Residue swaps in an antibody Fv modelled against a Rotaria BED-type domain-containing protein

The target is a BED-type domain-containing protein from an unclassified Rotaria. Every structure and every ranking below is a prediction model's reading of the interface, not a laboratory measurement.

Target sequence: MNQFKAETIKHCLLFEKSQYQIRKNEHPTTAKWWRAFGYPAQLNDNKEFQRIEGFISCYKCKNTQIYNKLSGTKRYKEHADKCFPILNITATISSSSTTTSSPSSTTSS

Starting Fv, with VH and VL each numbered sequentially from 1: VH: QVQLVQSGAEVKKPGSSVKVSCKASGGNSSDYLASWVRQAPGQGLEWMGRIYPLLDIINYAQKFQGRVTITADKSTSTAYMELSSLRSEDTAVYYCARLIASEVGGNEYARIDVWGQGTAVTVSS VL: DIQMTQSPSSLSASVGDRVTITCRASQSVEKELSWYQQKPGKAPKLLIYAASTLQSGVPSRFSGSGSGTDFTLTITSLQPEDFATYYCQQNFSAPVTFGQGTKVEIK

Folding the sequences together gives this model.
Amino acid sequence: MNQFKAETIKHCLLFEKSQYQIRKNEHPTTAKWWRAFGYPAQLNDNKEFQRIEGFISCYKCKNTQIYNKLSGTKRYKEHADKCFPILNITATISSSSTTTSSPSSTTSS
Amino acid sequence: QVQLVQSGAEVKKPGSSVKVSCKASGGNSSDYLASWVRQAPGQGLEWMGRIYPLLDIINYAQKFQGRVTITADKSTSTAYMELSSLRSEDTAVYYCARLIASEVGGNEYARIDVWGQGTAVTVSS
Amino acid sequence: DIQMTQSPSSLSASVGDRVTITCRASQSVEKELSWYQQKPGKAPKLLIYAASTLQSGVPSRFSGSGSGTDFTLTITSLQPEDFATYYCQQNFSAPVTFGQGTKVEIK
């Protein structure tokens, strides 16, 4: 059984769209970066899209990253701000919410 | 500016094979697909297959499955297409082409933005 | 496989005319639709991708429209250099497929 790689999933989302699509997380946390990402999914033998576990993919550029609930979310937030600047996920100081394990903040212009 | 330069014209006998090369020069070639498209005299464009050399992902059109082999040499930025068991119907110009993805309106869409000059292959007895 | 059907197969028009070429997919290709121009003895040249996005360097008299299964290429003021064959192409589903082509002749 071959495991998927993030780069292979991105390729399939870009060039094999009839077989690979992104599905919305129906149970997101309060994290705003979930607006930019969903679960990559592959069409199965029953013609249903089945989630490819362990990854998330950007709706816009199809950038795909390893995802599990134990990893930090800084990279996801930074990507979301770059691809969807209207979301303004990391720029709001009044929000004061911090990631659970963020080592430092980066100011974006 | 990426340019795709193909190997020269070939005359082949039925039953033999032909291998066409396509060398990319200029730019960064690591993030695109090499596609192969042929055109018989007076006919339209026919897709044969493609390779993404970075990830070794290869797709063939069903019509050519079993007769076509598409490979790439990343160290020389060269893609190859080999067609075996040639018939007179395989007489055509063979093109390599670069498939890339570009952002449009919040999504990514594919396009073939660069074509090689073509390689004429004539199959005759 | 997704079949791409162009119409008409050929046409003749005068300089300055508005020319419309249609392309129909046998099933939805969303906006994964490109248009190419090919002159005799030359490789194809990209005109339009993503159904309606003009490739850099292509004159603005070319435009594309459509989504799903029905697509149109329009040339709003035909020029003598627009004599060529035009192809649509989908990249939504392997195998990639082209339309049969439309030959445009200038009177």

The first candidate carries one swap in CDR-L3, VL A94V. It is predicted to boost binding by a large margin, and V94 enters the working design. In the starting Fv, A94 makes no steady contact with the target. V94 makes light contact with target residues F15, E16 and S18, where the helix gives way to a loop. The likely reason is the extra nonpolar surface of valine, part of which can rest near F15.

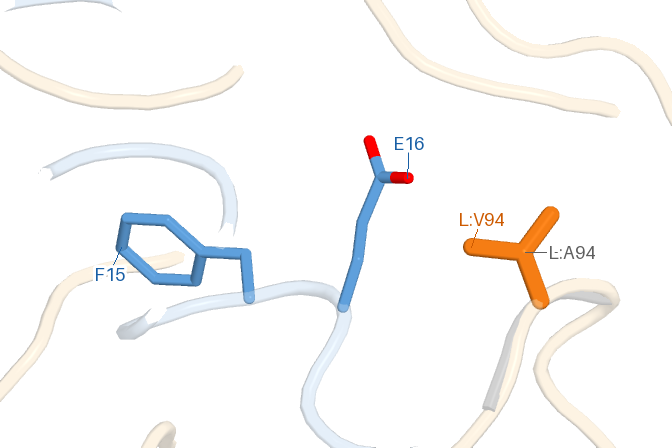
Close-up of VL A94V, with the old side chain in gray, the new one in orange and target residues F15 and E16 in blue; the old binder is laid onto the new pose. Each close-up shows one of several predicted models, with close polar atoms joined by dashes; the text counts only contacts that most of the models share.

The next candidate pairs VH Y52F in CDR-H2 with VL F92W in CDR-L3. The pair outperforms the working design in silico, and both swaps are kept. The listed contacts do not change: residue 52 still packs against target H11, and VL residue 92 still packs against target K17 and S18 while sharing backbone hydrogen bonds with both. Tryptophan offers a larger aromatic face than phenylalanine, which may help, but the two swaps arrive together and neither can be credited alone.

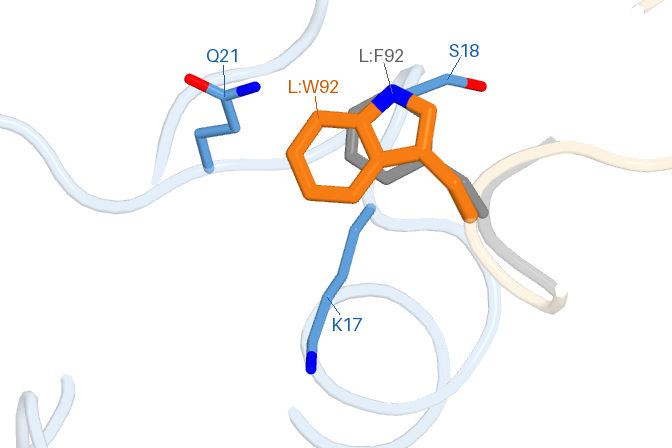
Close-up of VL F92W beside target residues K17, S18 and Q21.

Three swaps in CDR-H3 come together in the following candidate: VH G105D, E108D and A110G. The set is predicted to be strongly harmful, so the working design stands. E108 packs on target L14 and C61, and its backbone hydrogen-bonds to K17; D108 keeps the backbone bond and L14 but loses C61. A110 packs on F15, whereas G110 has no steady contact. The hydrogen bond from N107 to target K62 also disappears, and D105 touches nothing steadily. Shorter side chains probably leave less surface against the target, though the share of each swap is unknown.

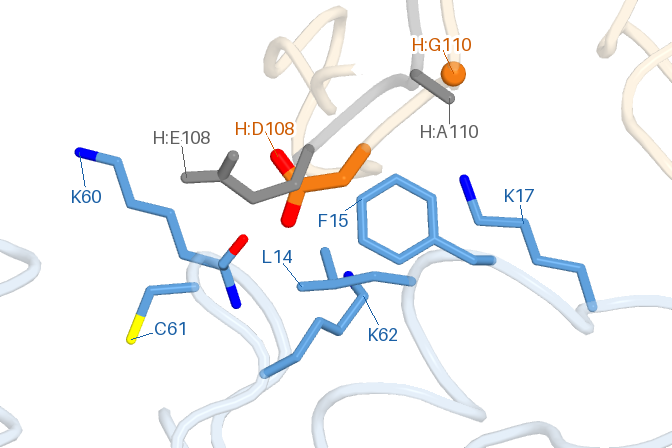
Close-up of VH E108D and A110G near target residues L14, F15, K17, K60, C61 and K62.

Another candidate combines VH L33G in CDR-H1 with L99F and Y109W in CDR-H3. It underperforms the working design in silico by a wide margin, and none of the three is adopted. L33 packs on target H11 and F15, L99 packs on F15, and Y109 only grazes K17. The model places the variant without confidence, so its new contacts cannot be read. Glycine has no side chain to replace leucine's nonpolar surface, a plausible part of the loss, but the set does not separate the three effects.

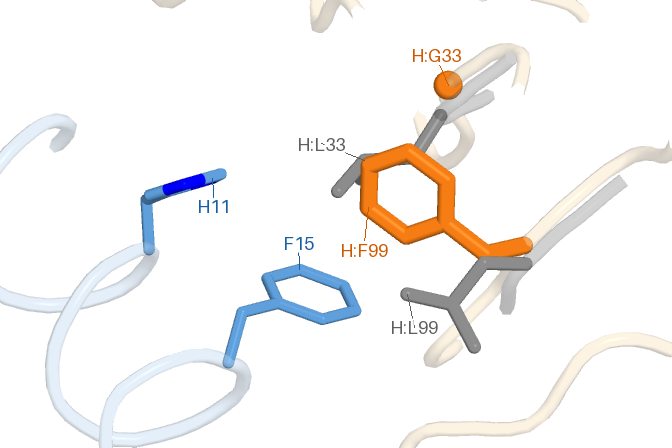
Close-up of VH L99F and L33G near target residues H11 and F15.

VH R50F (CDR-H2), VH E108Y (CDR-H3) and VL S93Q (CDR-L3) are tested as one candidate. Together they are predicted to diminish binding severely, and the working design is unchanged. R50 hydrogen-bonds through its side chain to the backbone of target F15, and VL S93 hydrogen-bonds to S18. The variant's pose is too uncertain to show what replaces them. Phenylalanine cannot make a side-chain hydrogen bond as arginine does, which may matter here, though the other two swaps could be equally responsible.

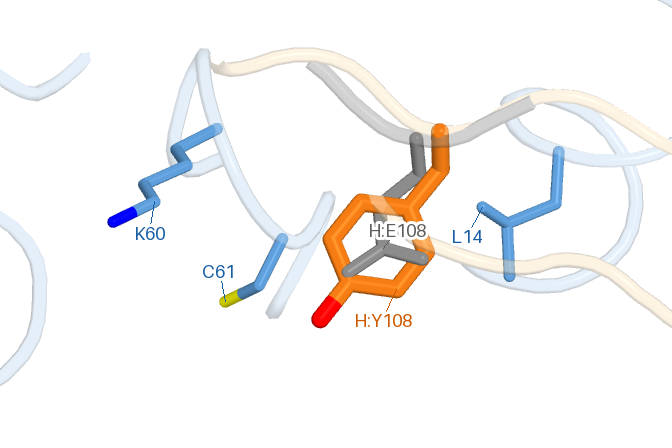
Close-up of VH E108Y near target residues L14, K60 and C61.

The swaps VH L55W (CDR-H2), VH G106D (CDR-H3) and VL S93D (CDR-L3) form the next candidate. It is predicted to be far worse than the working design, which therefore keeps L55, G106 and S93. L55 packs on target E7, and G106 lies lightly against Y59 and K60. Again the model commits to no reliable pose. Tryptophan is much bulkier than leucine and may not fit the same space, but the data cannot assign the failure to one swap.

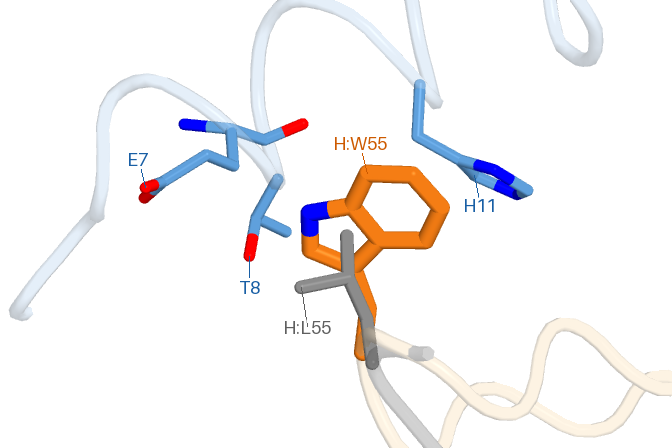
Close-up of VH L55W near target residues E7, T8 and H11, with the variant laid onto the earlier design's pose.

One candidate changes charge at three places: VH E103F and Y109R in CDR-H3, and VL E32M in CDR-L1. Binding is predicted to drop sharply, and the swaps are discarded. Both glutamates form salt bridges in the working design, E103 with target K60 and VL E32 with target K17. The variant's arrangement is not predicted with confidence. Removing two negative charges and adding a positive one beside a lysine-rich surface is a likely cause, with the individual contributions unresolved.

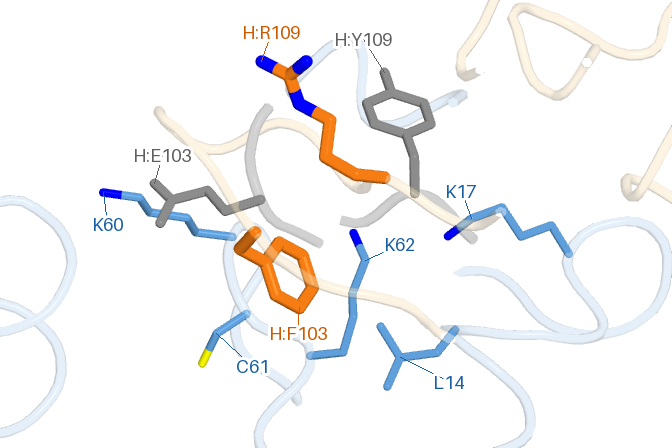
Close-up of VH E103F and Y109R near target residues L14, K17, K60, C61 and K62.

VH L99E and E103L, both in CDR-H3, are joined by VL W92F in CDR-L3. This candidate underperforms in silico by a large margin and leaves the working design as it was. E99 only skims target F15, where L99 packs firmly. L103 still packs on K60 but cannot form the salt bridge that E103 provides. VL F92 retains the contacts of W92 with K17 and S18. The visible losses are therefore on VH, and the missing salt bridge is one reasonable explanation.

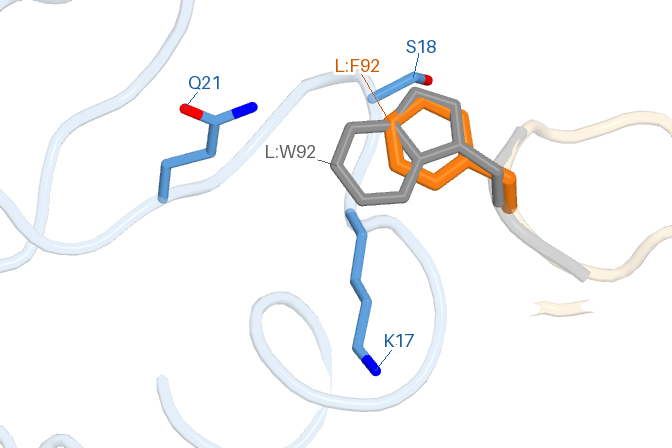
Close-up of VL W92F beside target residues K17, S18 and Q21.

VH L99E is next tried alone. It is predicted to be harmful, though less so than the preceding set, and L99 stays. Here E99 still packs on target F15, so the contact list does not account for the result. A charged side chain is probably a poorer partner for an aromatic ring than nonpolar leucine.

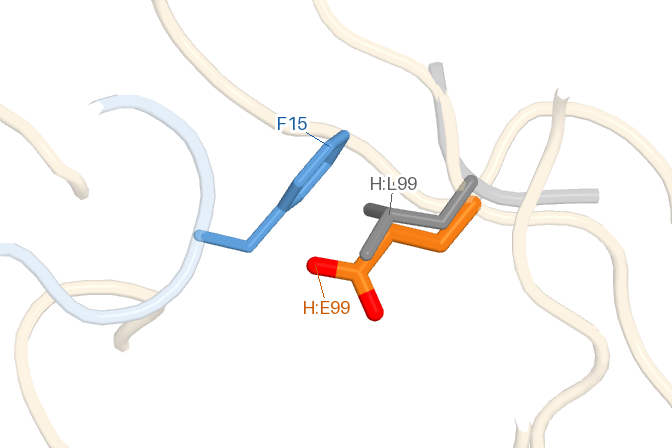
Close-up of VH L99E at target residue F15.

A further candidate joins VH G106D (CDR-H3) to VL W92S and S93H (both CDR-L3). It is predicted to diminish binding greatly, and W92, S93 and G106 all remain. S92 keeps backbone hydrogen bonding to target S18 but loses both the backbone bond to K17 and the packing on K17 and S18. H93 packs on S18 in place of the hydrogen bond made by S93, while D106 shifts to pack on F84. The loss of tryptophan's broad aromatic surface is a likely contributor, not a proven sole cause.

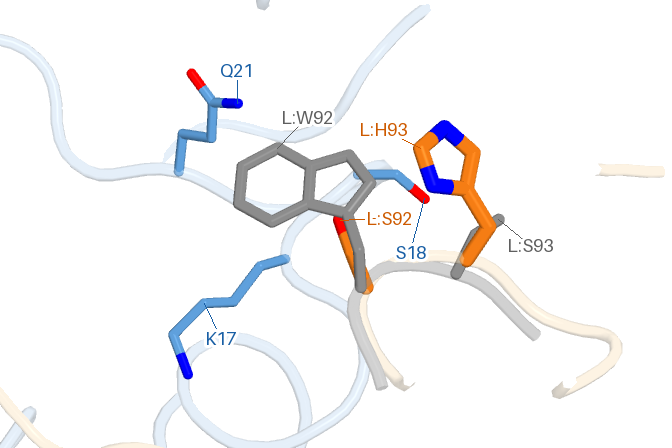
Close-up of VL W92S and S93H beside target residues K17, S18 and Q21.

VH P53A in CDR-H2 is paired with VL S93A in CDR-L3. The pair is predicted to be harmless, ranking level with the working design, which is not updated. Neither P53 nor A53 has a steady target contact. A93 gives up the hydrogen bond to target S18 and only brushes that residue. That bond therefore appears to add little, unless the two swaps offset one another.

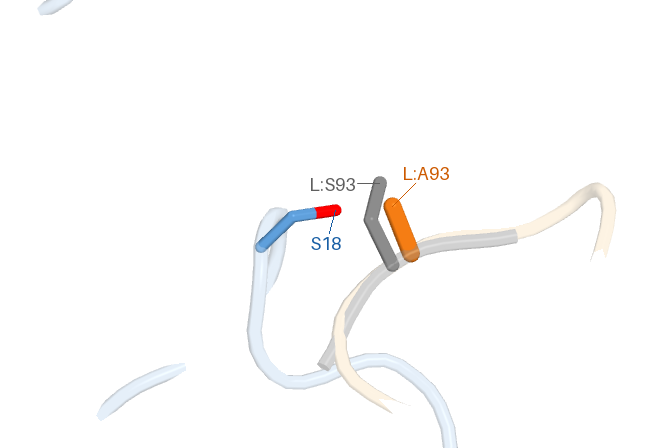
Close-up of VL S93A at target residue S18.

VL W92E is a lone swap in CDR-L3. Predicted binding falls steeply, and W92 is retained. W92 packs on target K17 and S18, while E92 yields no pose the model trusts. Glutamate's negative charge might seem suited to K17, yet it does not make up for the tryptophan; the loss of aromatic surface is the simplest inference.

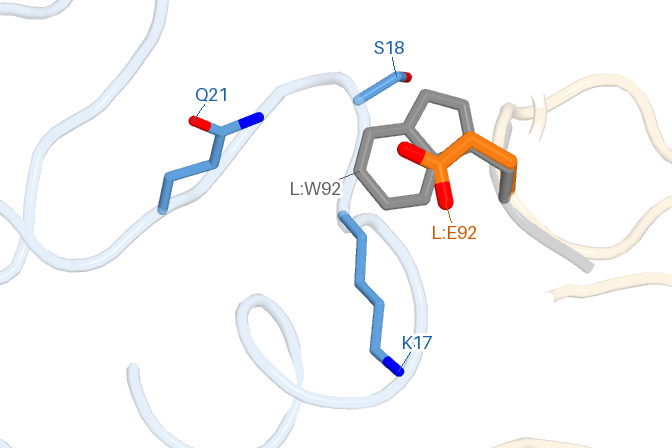
Close-up of VL W92E beside target residues K17, S18 and Q21.

VH G105P, also a lone swap, sits in CDR-H3. It is predicted to be severely harmful, and G105 is kept. G105 itself makes no steady contact, whereas P105 packs on target K60 and C83. Around it, E103 trades its salt bridge with K60 for one with K10, N107 loses its hydrogen bond to K62, and E108 no longer packs on L14. Proline is far more rigid than glycine, so it probably forces the loop into a different shape.

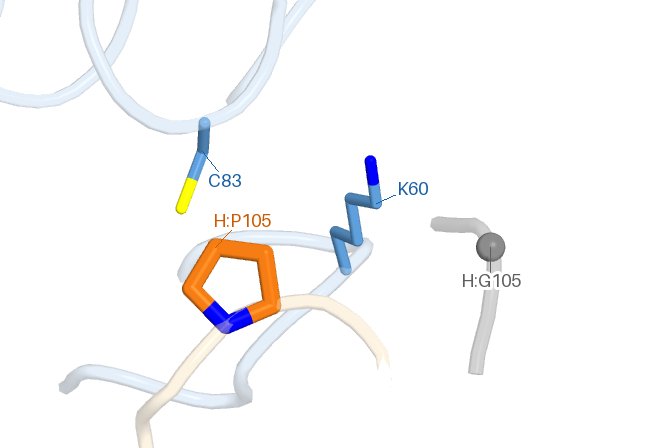
Close-up of VH G105P near target residues K60 and C83, with the old binder laid onto the new pose.

VH F52V (CDR-H2), VH E103Y (CDR-H3) and VL V94N (CDR-L3) make up another candidate. It ranks far below the working design in silico, and no swap is carried forward. V52 still packs on target H11, and N94 still lightly touches F15 and E16. Y103 packs on K60 without the salt bridge of E103, and R50 loses its hydrogen bond to the F15 backbone, while L55 gains packing on H11. The lost charge pairing at K60 may weigh most, but the swaps are not separated.

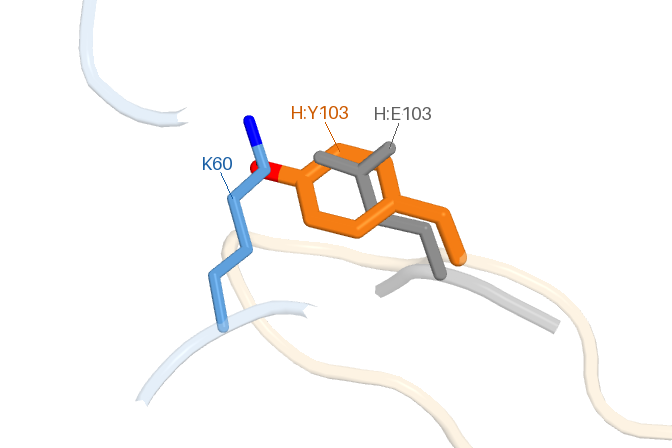
Close-up of VH E103Y at target residue K60.

Three VH swaps are combined here: F52Y in CDR-H2, with L99E and E108Y in CDR-H3. The candidate is predicted to be harmful, plainly but not drastically, and the working design holds. Y52 still packs on target H11 and E99 on F15. Y108 keeps the contacts of E108 with L14, C61 and the K17 backbone bond, and adds packing on K60. Since L99E is also harmful alone, it may explain much of this deficit.

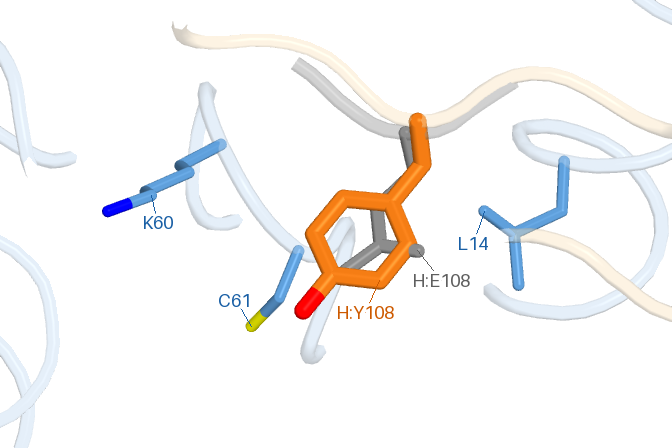
Close-up of VH E108Y near target residues L14, K60 and C61.

VH G106A is tested by itself in CDR-H3. It is predicted to be neutral, about level with the working design, which keeps G106. Both residues lie lightly against target Y59 and K60. Adding one small methyl group evidently changes little.

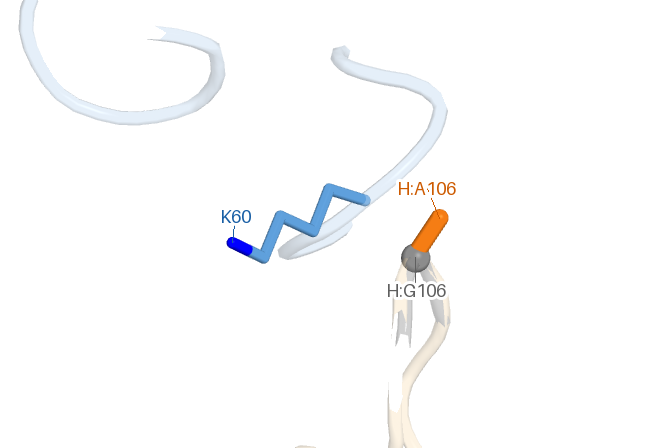
Close-up of VH G106A at target residue K60.

VH L54K in CDR-H2 is combined with N107E and E108Q in CDR-H3. The trio is predicted to be helpful, and all three swaps enter the working design. K54 lightly touches target E7, where L54 had no steady contact. E107 replaces a hydrogen bond to K62 with salt bridges to K17 and K62. Q108 keeps the packing on L14 and C61 and the backbone bond to K17, then adds packing on K62 and a side-chain hydrogen bond to the K60 backbone. A negative charge between two lysines is an attractive explanation, but no single swap is isolated.

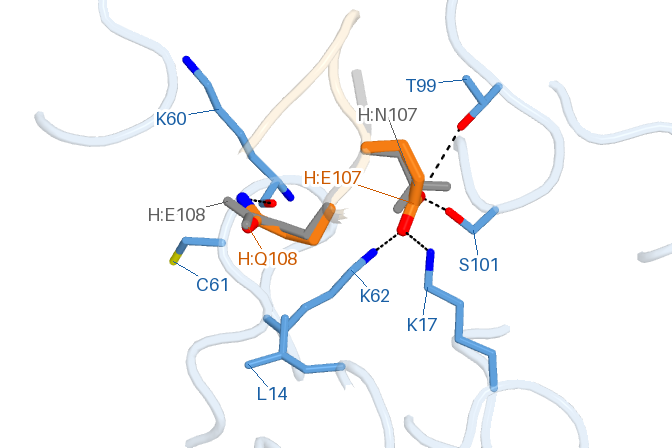
Close-up of VH E108Q and N107E near target residues L14, K17, K60, C61, K62, T99 and S101, with the old binder laid onto the new pose.

This working design is the best overall, and it is predicted to bind far better than the starting Fv. It carries VH Y52F, L54K, N107E and E108Q, and VL F92W and A94V.

Final Fv, VH and VL: VH: QVQLVQSGAEVKKPGSSVKVSCKASGGNSSDYLASWVRQAPGQGLEWMGRIFPKLDIINYAQKFQGRVTITADKSTSTAYMELSSLRSEDTAVYYCARLIASEVGGEQYARIDVWGQGTAVTVSS VL: DIQMTQSPSSLSASVGDRVTITCRASQSVEKELSWYQQKPGKAPKLLIYAASTLQSGVPSRFSGSGSGTDFTLTITSLQPEDFATYYCQQNWSVPVTFGQGTKVEIK

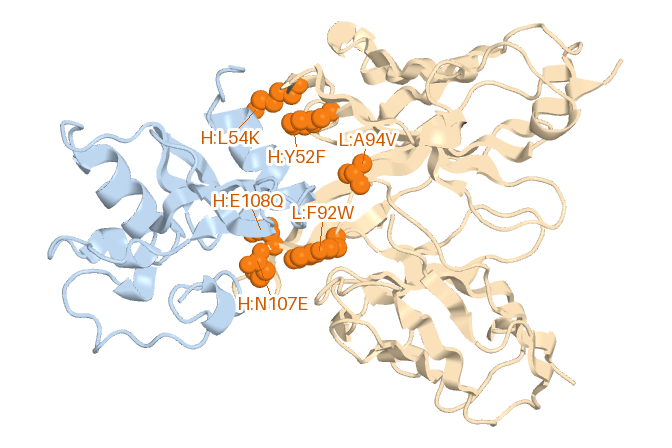
The whole final complex, with the target in pale blue, the binder in pale orange and the side chains that differ from the start as orange spheres.

Taken together, the predictions favor a binder that sets nonpolar side chains against the target's helix and negative ones against its lysines. At F15, VH L99 should stay nonpolar, since glutamate there is harmful even alone; L33 and A110 pack on the same residue, but their replacements were tested only in groups. VL V94 is the clearest single gain, a small nonpolar side chain beside F15 and E16. VL W92 should stay a large aromatic over K17 and S18: glutamate fails alone and serine fails in company, while the preference for tryptophan over phenylalanine is less certain. VH E103 pairs with K60, and every uncharged replacement tried there belongs to a failing set, so keeping the charge is prudent. E107, facing K17 and K62, and Q108, reaching the K60 backbone, look favorable only as part of their trio. VH G105 should not become proline, whereas G106 tolerates alanine. VL S93 seems open to alanine, with slight doubt because P53A came with it.